User: How can a nanobody grip a surface where exposed hydrophobic strands lie among acidic and basic side chains? My target is a cupin domain-containing protein from Nakamurella.

Target: MGRRKCPPGAPGSPCRCPQRHGADRVIDGGFTDGPYALAAALGLEPLPGEGGLYRRTFVGVNCSAIFFMVIGDDFSALHRLPASELYVYQAGAPLDLLLIDNDGPRVLVLGPDPSVGHHLQIEVPPHCWQGSSSLGEWTLVTTVVSPEFKWEMLELGDRKKMIGAYPEAAARITELTRV

Starting nanobody: QVQLQESGGGLVQAGGSLRLSCAASGNTRSIIMMGWYRQAPGKERELVASIRGRSRTYYADSVKGRFTISRDNAKNTVYLQMNSLKPEDTAVYYCAARLPPRYDDDYGTPGIPLYWGQGTQVTVSS

Folding the sequences together gives this model.
């Protein structure tokens, strides 16, 4: 009897593809070799300044896209762009996203299960501060920036200035900034 | 709806230790952060320690190195181990939990939902 083909990350063994089990968890049928193996398979590299791992996957006339991944204690430091950014959940644990605009700080969760308050995609408007970390061991997303991302767009948040402006979010700003 | 039940408070001499527990029930699968706040008489409620996800922790400077927060995800319970207690740690300690807004059109609503326990008194005598 022939061996069933499994997704990448399950070499040579009988296939064990975990079933998705509703709202409680992310089930990764092909990513059992751990997050660094997945990052290597996707060709991800460190993102300067912001943190995390990324690879540019698309450049079009009106936008660009990346894979973006955070592992362990790494995080996407608070930053803002003069461009829109769409986050799209791909795999792993949910992503805990802090957004700060003129109405103040708010938290959104990018993840696989809308029934527990996860969003499958999140839009970040221009000039909105954004930072994030994984709620588990790792998270993989796609982001799309419109217009095309350029490094000159990236403004990192300063911890002291941001805590002064948004003291109600001081703890999270501390978690999502580097000194 | 999330319900939070604290336990473990009490009277202790300076230099002593206490361990607080907070058990969450109800819609616990949506919880993204649990933590401990405290409020001394005449002061505002302040964040003491929090745990986000499995192990991402935060500590206020006044307790760093003395307090340890931990989580038993299987039991939806958070613990605060308080060592080397000082009289200035005297306060009512509140367990708190954060959930995201619902996934519908609340997307743009400012603020972060937060649920509170009833509080437990910790008194540190000189």

Expert: It has to cover the nonpolar patches while accommodating nearby charges. Initially, binder Ile32 rests on target Val109 and Leu135, while binder Arg52 forms salt bridges with target Asp96 and Glu175. CDR3 runs along the target's Pro105 to Val109 strand. Numbering is sequential along each chain.

Every structure and binding outcome here is computed, not measured. Each step is compared with the reference, the best design so far.

User: What does P101R in CDR3 do?

Expert: The predicted effect is positive, and this becomes the reference. Proline only grazed target Val107 and Gly117, whereas the longer arginine lies against Leu108. Binder Arg98 also gains a salt bridge to target Asp96 and contact with Val107, so the benefit may be indirect.

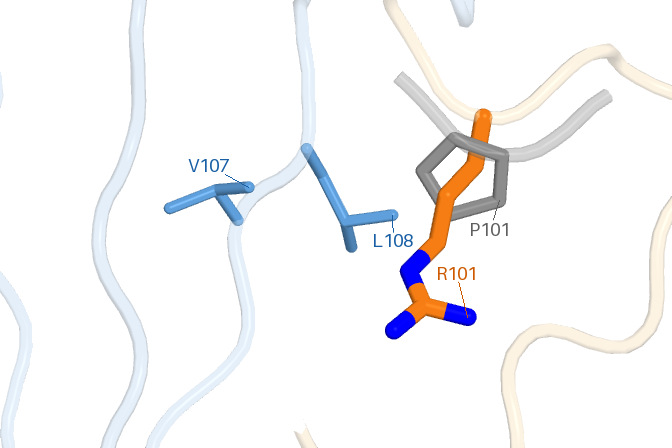
P101R near target Val107 and Leu108, with the old side chain gray, the new one orange and target residues blue. Throughout, dashed lines are the polar contacts of just the one model drawn; the text counts only contacts that most of the models share.

User: And Y58S in CDR2?

Expert: Computed binding goes down. The tyrosine ring rested on Ala171 in a target helix, and serine hardly reaches it or Glu175. Losing that nonpolar cover probably matters.

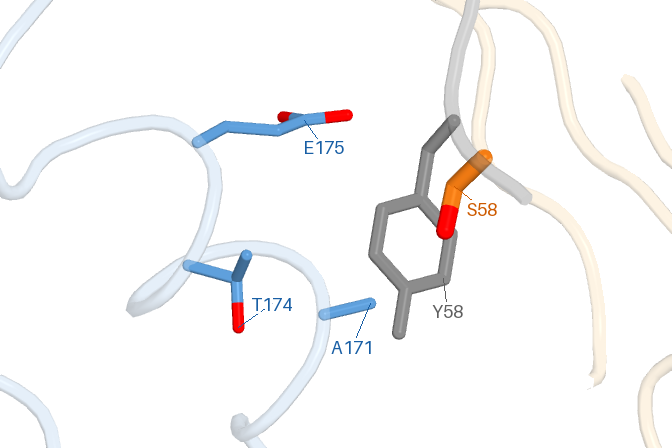
Y58S beside target Ala171, Thr174 and Glu175.

User: What about I32L in CDR1 with Y103V in CDR3?

Expert: This is expected to be a much weaker binder, with no reliable placement on the target. Ile32 covered target Val109 and Leu135, while Tyr103 brushed Pro114 and Gly117. Leucine branches differently and valine is much smaller than tyrosine, but their effects cannot be separated.

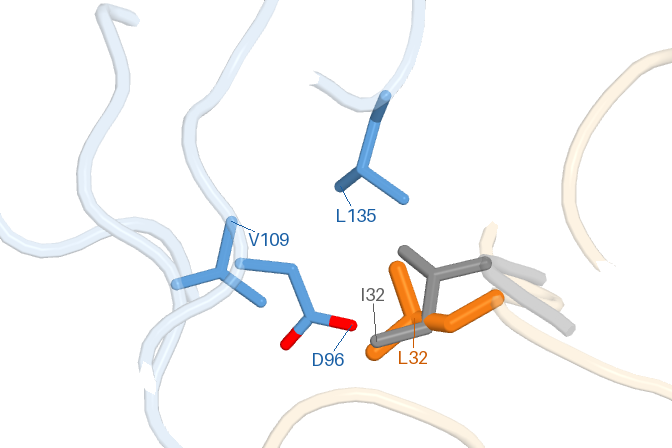
I32L with target Asp96, Val109 and Leu135.

User: How does R98E in CDR3 fare?

Expert: It is predicted to be severely damaging, leaving the binding mode uncertain. Arg98 paired with target Asp96 and lay against Val107, though close to the positive Arg172. Glutamate cannot keep that salt bridge, which may be costly in this background.

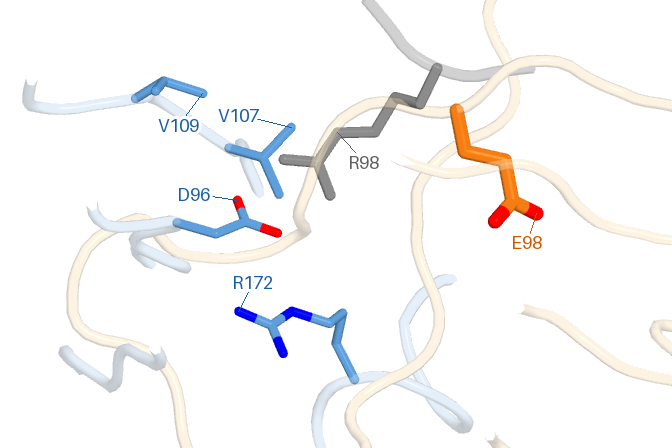
R98E overlaid on the reference pose, near target Asp96, Val107, Val109 and Arg172.

User: Suppose CDR2 takes both S55R and Y58H?

Expert: Computed binding drops sharply, and no dependable complex emerges. Ser55 had no consistent target contact, while Tyr58 covered Ala171. Either the added bulk and charge or the more polar ring could be responsible.

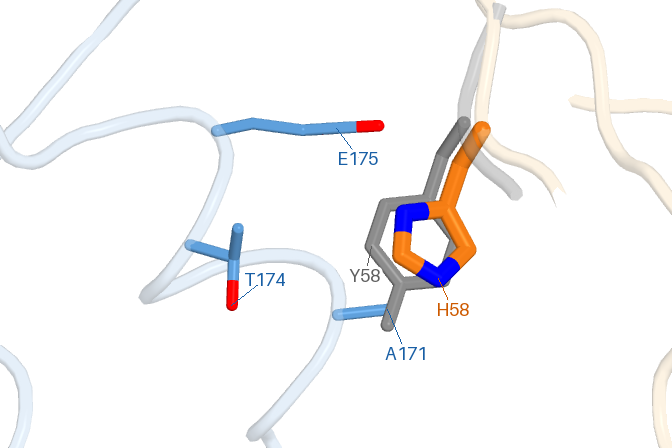
Y58H near target Ala171, Thr174 and Glu175.

User: What if R54I in CDR2 accompanies R98E?

Expert: The pair is predicted to improve binding, and both edits join the reference. Arg54 merely skimmed target Leu135, whereas isoleucine settles against Gly136. Glu98 gives up the Asp96 salt bridge and scarcely meets Val107, while binder Arg56 gains a hydrogen bond to target Ser133.

Since R98E alone fared badly, Ile54 makes the difference in that background, perhaps by seating CDR2 more closely. Whether Glu98 itself helps is unknown.

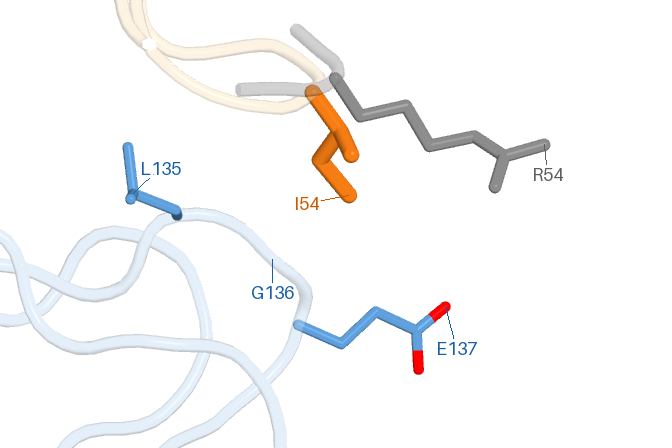
R54I beside target Leu135, Gly136 and Glu137.

User: What follows from R52G in CDR2 plus Y103W?

Expert: The predicted effect is strongly negative, with no trustworthy pose. Glycine removes Arg52's salt bridges to target Asp96 and Glu175, and tryptophan enlarges a ring that lay against target His119. Lost charge pairing is a plausible cause, but so is crowding.

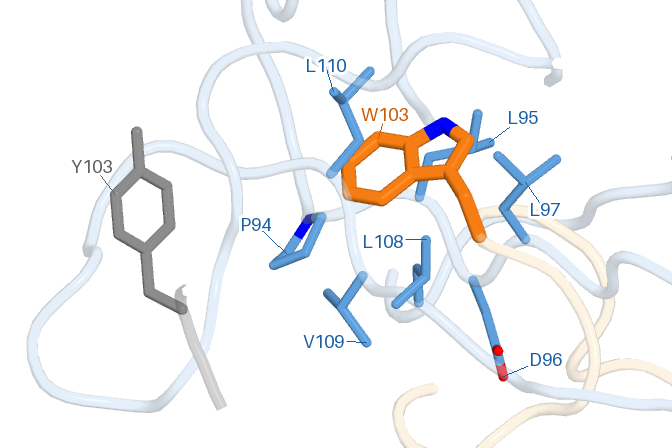
Y103W overlaid on the reference pose, near target Asp96, Leu108 and Val109.

User: And R102G in CDR3?

Expert: This is expected to be a stronger binder and becomes the reference. Both residues make only glancing contact around target His119. However, the binder's neighboring Tyr103 now meets target Pro114 and hydrogen-bonds to the Leu120 backbone. Glycine may let the loop settle better.

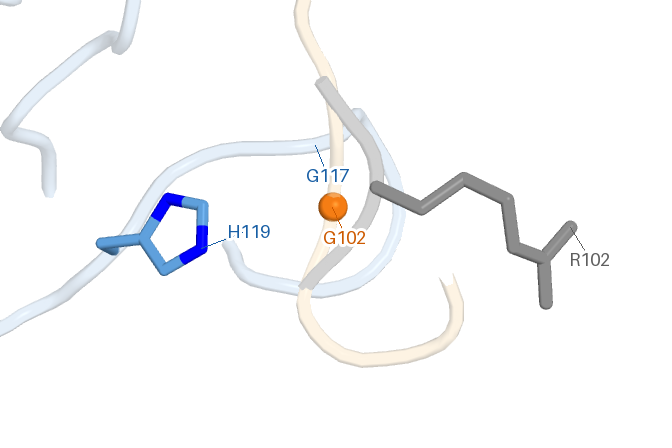
R102G near target Gly117 and His119.

User: What does Y58H do by itself?

Expert: It is predicted to impair binding. Histidine still rests on target Ala171, so the contacts alone do not explain the loss. Its smaller, more polar ring may suit that methyl group less well.

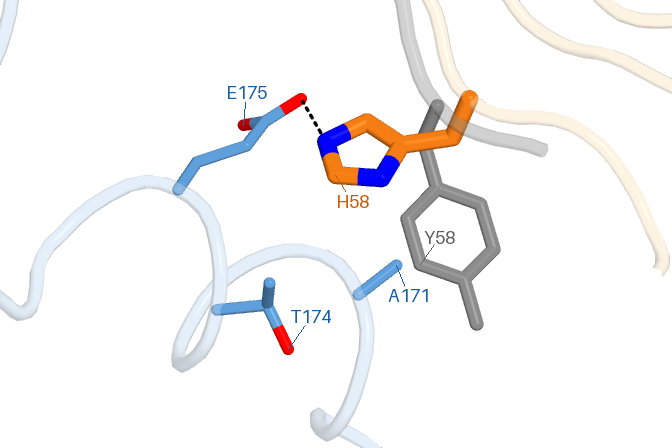
Y58H alongside target Ala171, Thr174 and Glu175.

User: How about G108N in CDR3?

Expert: Computed binding is essentially unchanged, so the reference keeps glycine. Both residues just brush target Arg106, and the added amide finds no evident partner.

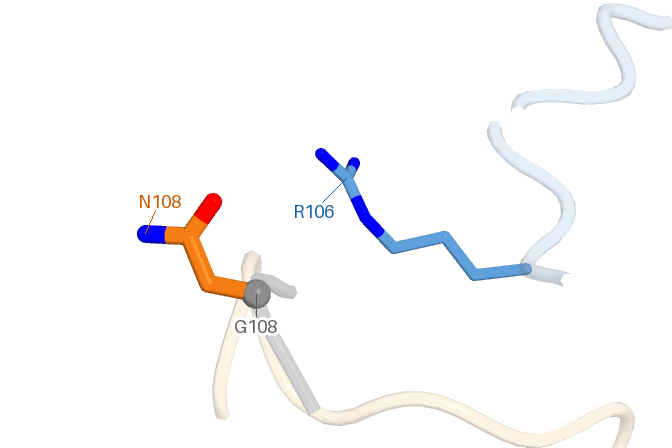
G108N near target Arg106.

User: What happens with G53M in CDR2?

Expert: Computed binding goes down steeply. Methionine presses on target Leu135, which glycine hardly reached, but binder Arg56 loses its hydrogen bond to target Ser133. A side chain here may displace the loop or disfavor its backbone shape, despite the added hydrophobic contact.

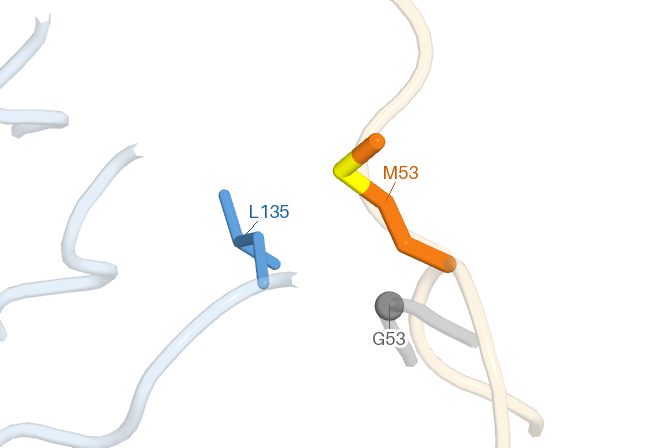
G53M beside target Leu135.

User: And returning to proline with R101P?

Expert: It is predicted to be tolerated, with little change, and the reference retains arginine. Both residues now only skim target Val107, Leu108 and Gly117. Binder Tyr103 loses its hydrogen bond to target Leu120, while binder Arg56 gains packing on Ser133. Arginine's earlier advantage may have depended on Arg98, since replaced.

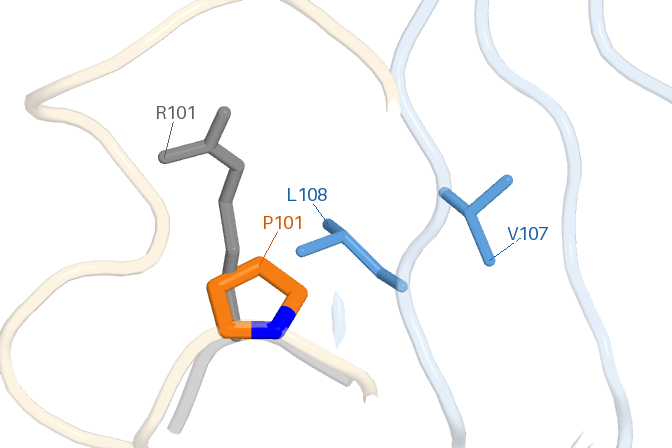
R101P near target Val107 and Leu108.

User: What does Y58F bring?

Expert: The predicted effect is neutral, so tyrosine stays. Phenylalanine keeps the contact with target Ala171 and also reaches Thr174. Alongside serine and histidine, this suggests that a large, hydrophobic ring matters and the hydroxyl is dispensable.

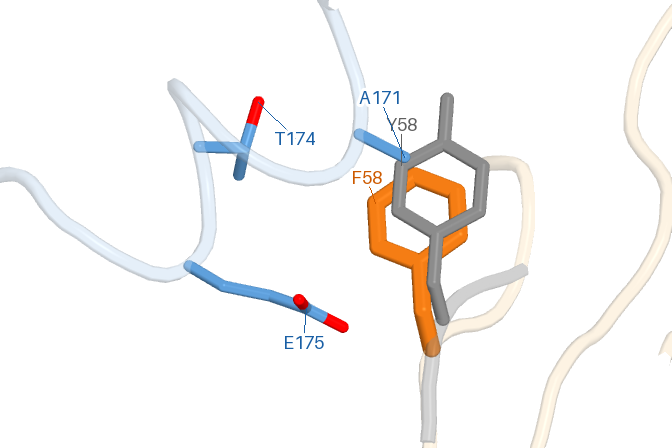
Y58F with target Ala171, Thr174 and Glu175.

User: What about G53A together with G111M in CDR3?

Expert: The combination is expected to be a far weaker binder. Ala53 leans on target Leu135. Met111 contacts target Pro105 and Arg106, but glycine's backbone hydrogen bond to Pro105 is gone. Binder Ile54, Tyr107 and Pro110 also lose packing, suggesting that both loops shift. Neither edit can be blamed individually.

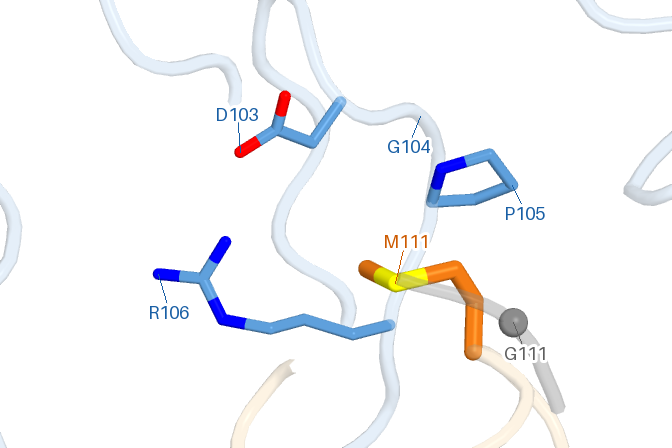
G111M beside target Asp103, Gly104, Pro105 and Arg106.

User: How does G102D compare?

Expert: The predicted effect is negative. Aspartate holds no lasting target contact, where glycine grazed Gly117 and His119. Binder Tyr103 loses its hydrogen bond to target Leu120, though binder Tyr107 gains one to the Glu123 backbone. R101P lost the same bond harmlessly, so reduced loop flexibility may be the better explanation.

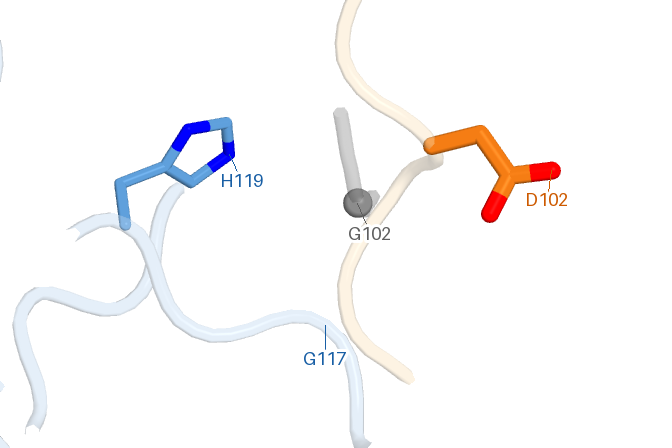
G102D near target Gly117 and His119.

User: And S30A in CDR1 with Y107R in CDR3?

Expert: Computed binding stays about level, and neither edit is kept. Ala30 still touches target Val116 but loses serine's hydrogen bond to its backbone. Arg107 gives up tyrosine's packing on target Leu108 and backbone bond to Arg106. These contacts appear dispensable, although the edits could offset each other.

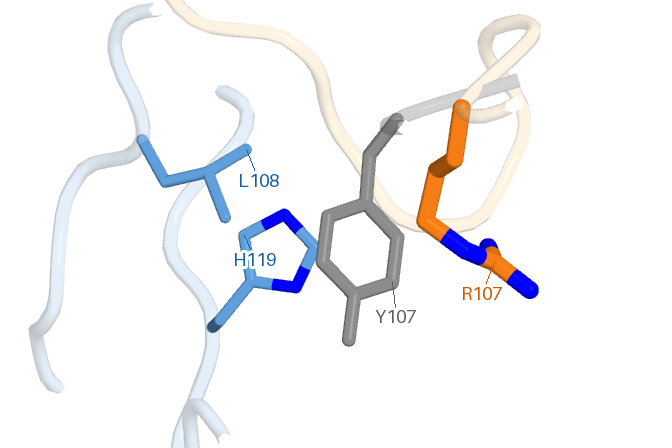
Y107R near target Leu108 and His119.

User: What about G102Y?

Expert: It is predicted to be highly damaging, and the nanobody has no convincing docked position. A bulky ring replaces the glycine beside target Gly117 and His119. Arginine, aspartate and tyrosine all trail glycine here, suggesting a need for space or backbone freedom.

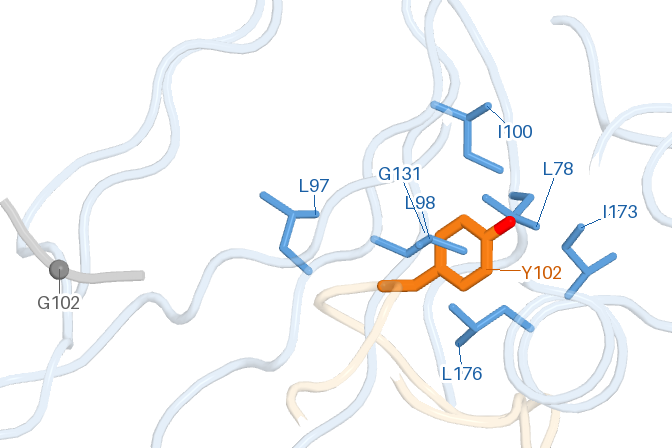
G102Y overlaid on the reference pose, with target residues including Leu97, Leu98 and Ile100.

User: Which design comes out best overall?

Expert: The one carrying R54I, R98E, P101R and R102G. It is expected to be a much stronger binder than the start, and its modelled interface is confident.

Final nanobody: QVQLQESGGGLVQAGGSLRLSCAASGNTRSIIMMGWYRQAPGKERELVASIRGISRTYYADSVKGRFTISRDNAKNTVYLQMNSLKPEDTAVYYCAAELPRGYDDDYGTPGIPLYWGQGTQVTVSS

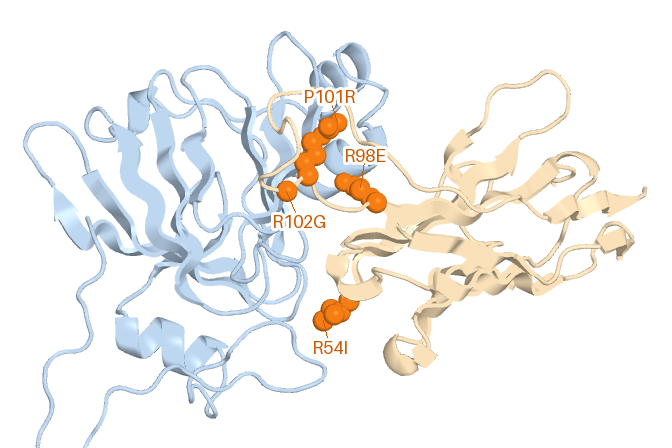
The final complex, with the target pale blue, the binder pale orange and side chains differing from the start as orange spheres.

User: So what does this target want from a binder?

Expert: The predictions favor nonpolar cover with well-placed charges. Binder Ile32, Pro100 and Ile112 cover the target's Val107, Val109 and Leu135 patch. Binder Arg52 pairs with target Asp96 and Glu175, Arg29 pairs with Asp113, and Arg56 hydrogen-bonds to Ser133. In CDR3, Tyr103 meets target Pro114 and His119, and Gly111 bonds to the Pro105 backbone. These roles rest on modelled contacts, since none of those binder residues was edited alone.

The clearer preferences are for tyrosine or phenylalanine at binder position 58, glycine at 53 and 102, and isoleucine at 54 when 98 is glutamate. Positions 101 and 108 look more permissive. The predictions argue against small or more polar replacements at 58, against reversing the charge at 98 on its own, and against adding side chains at 53 or 102, even when they create a new contact.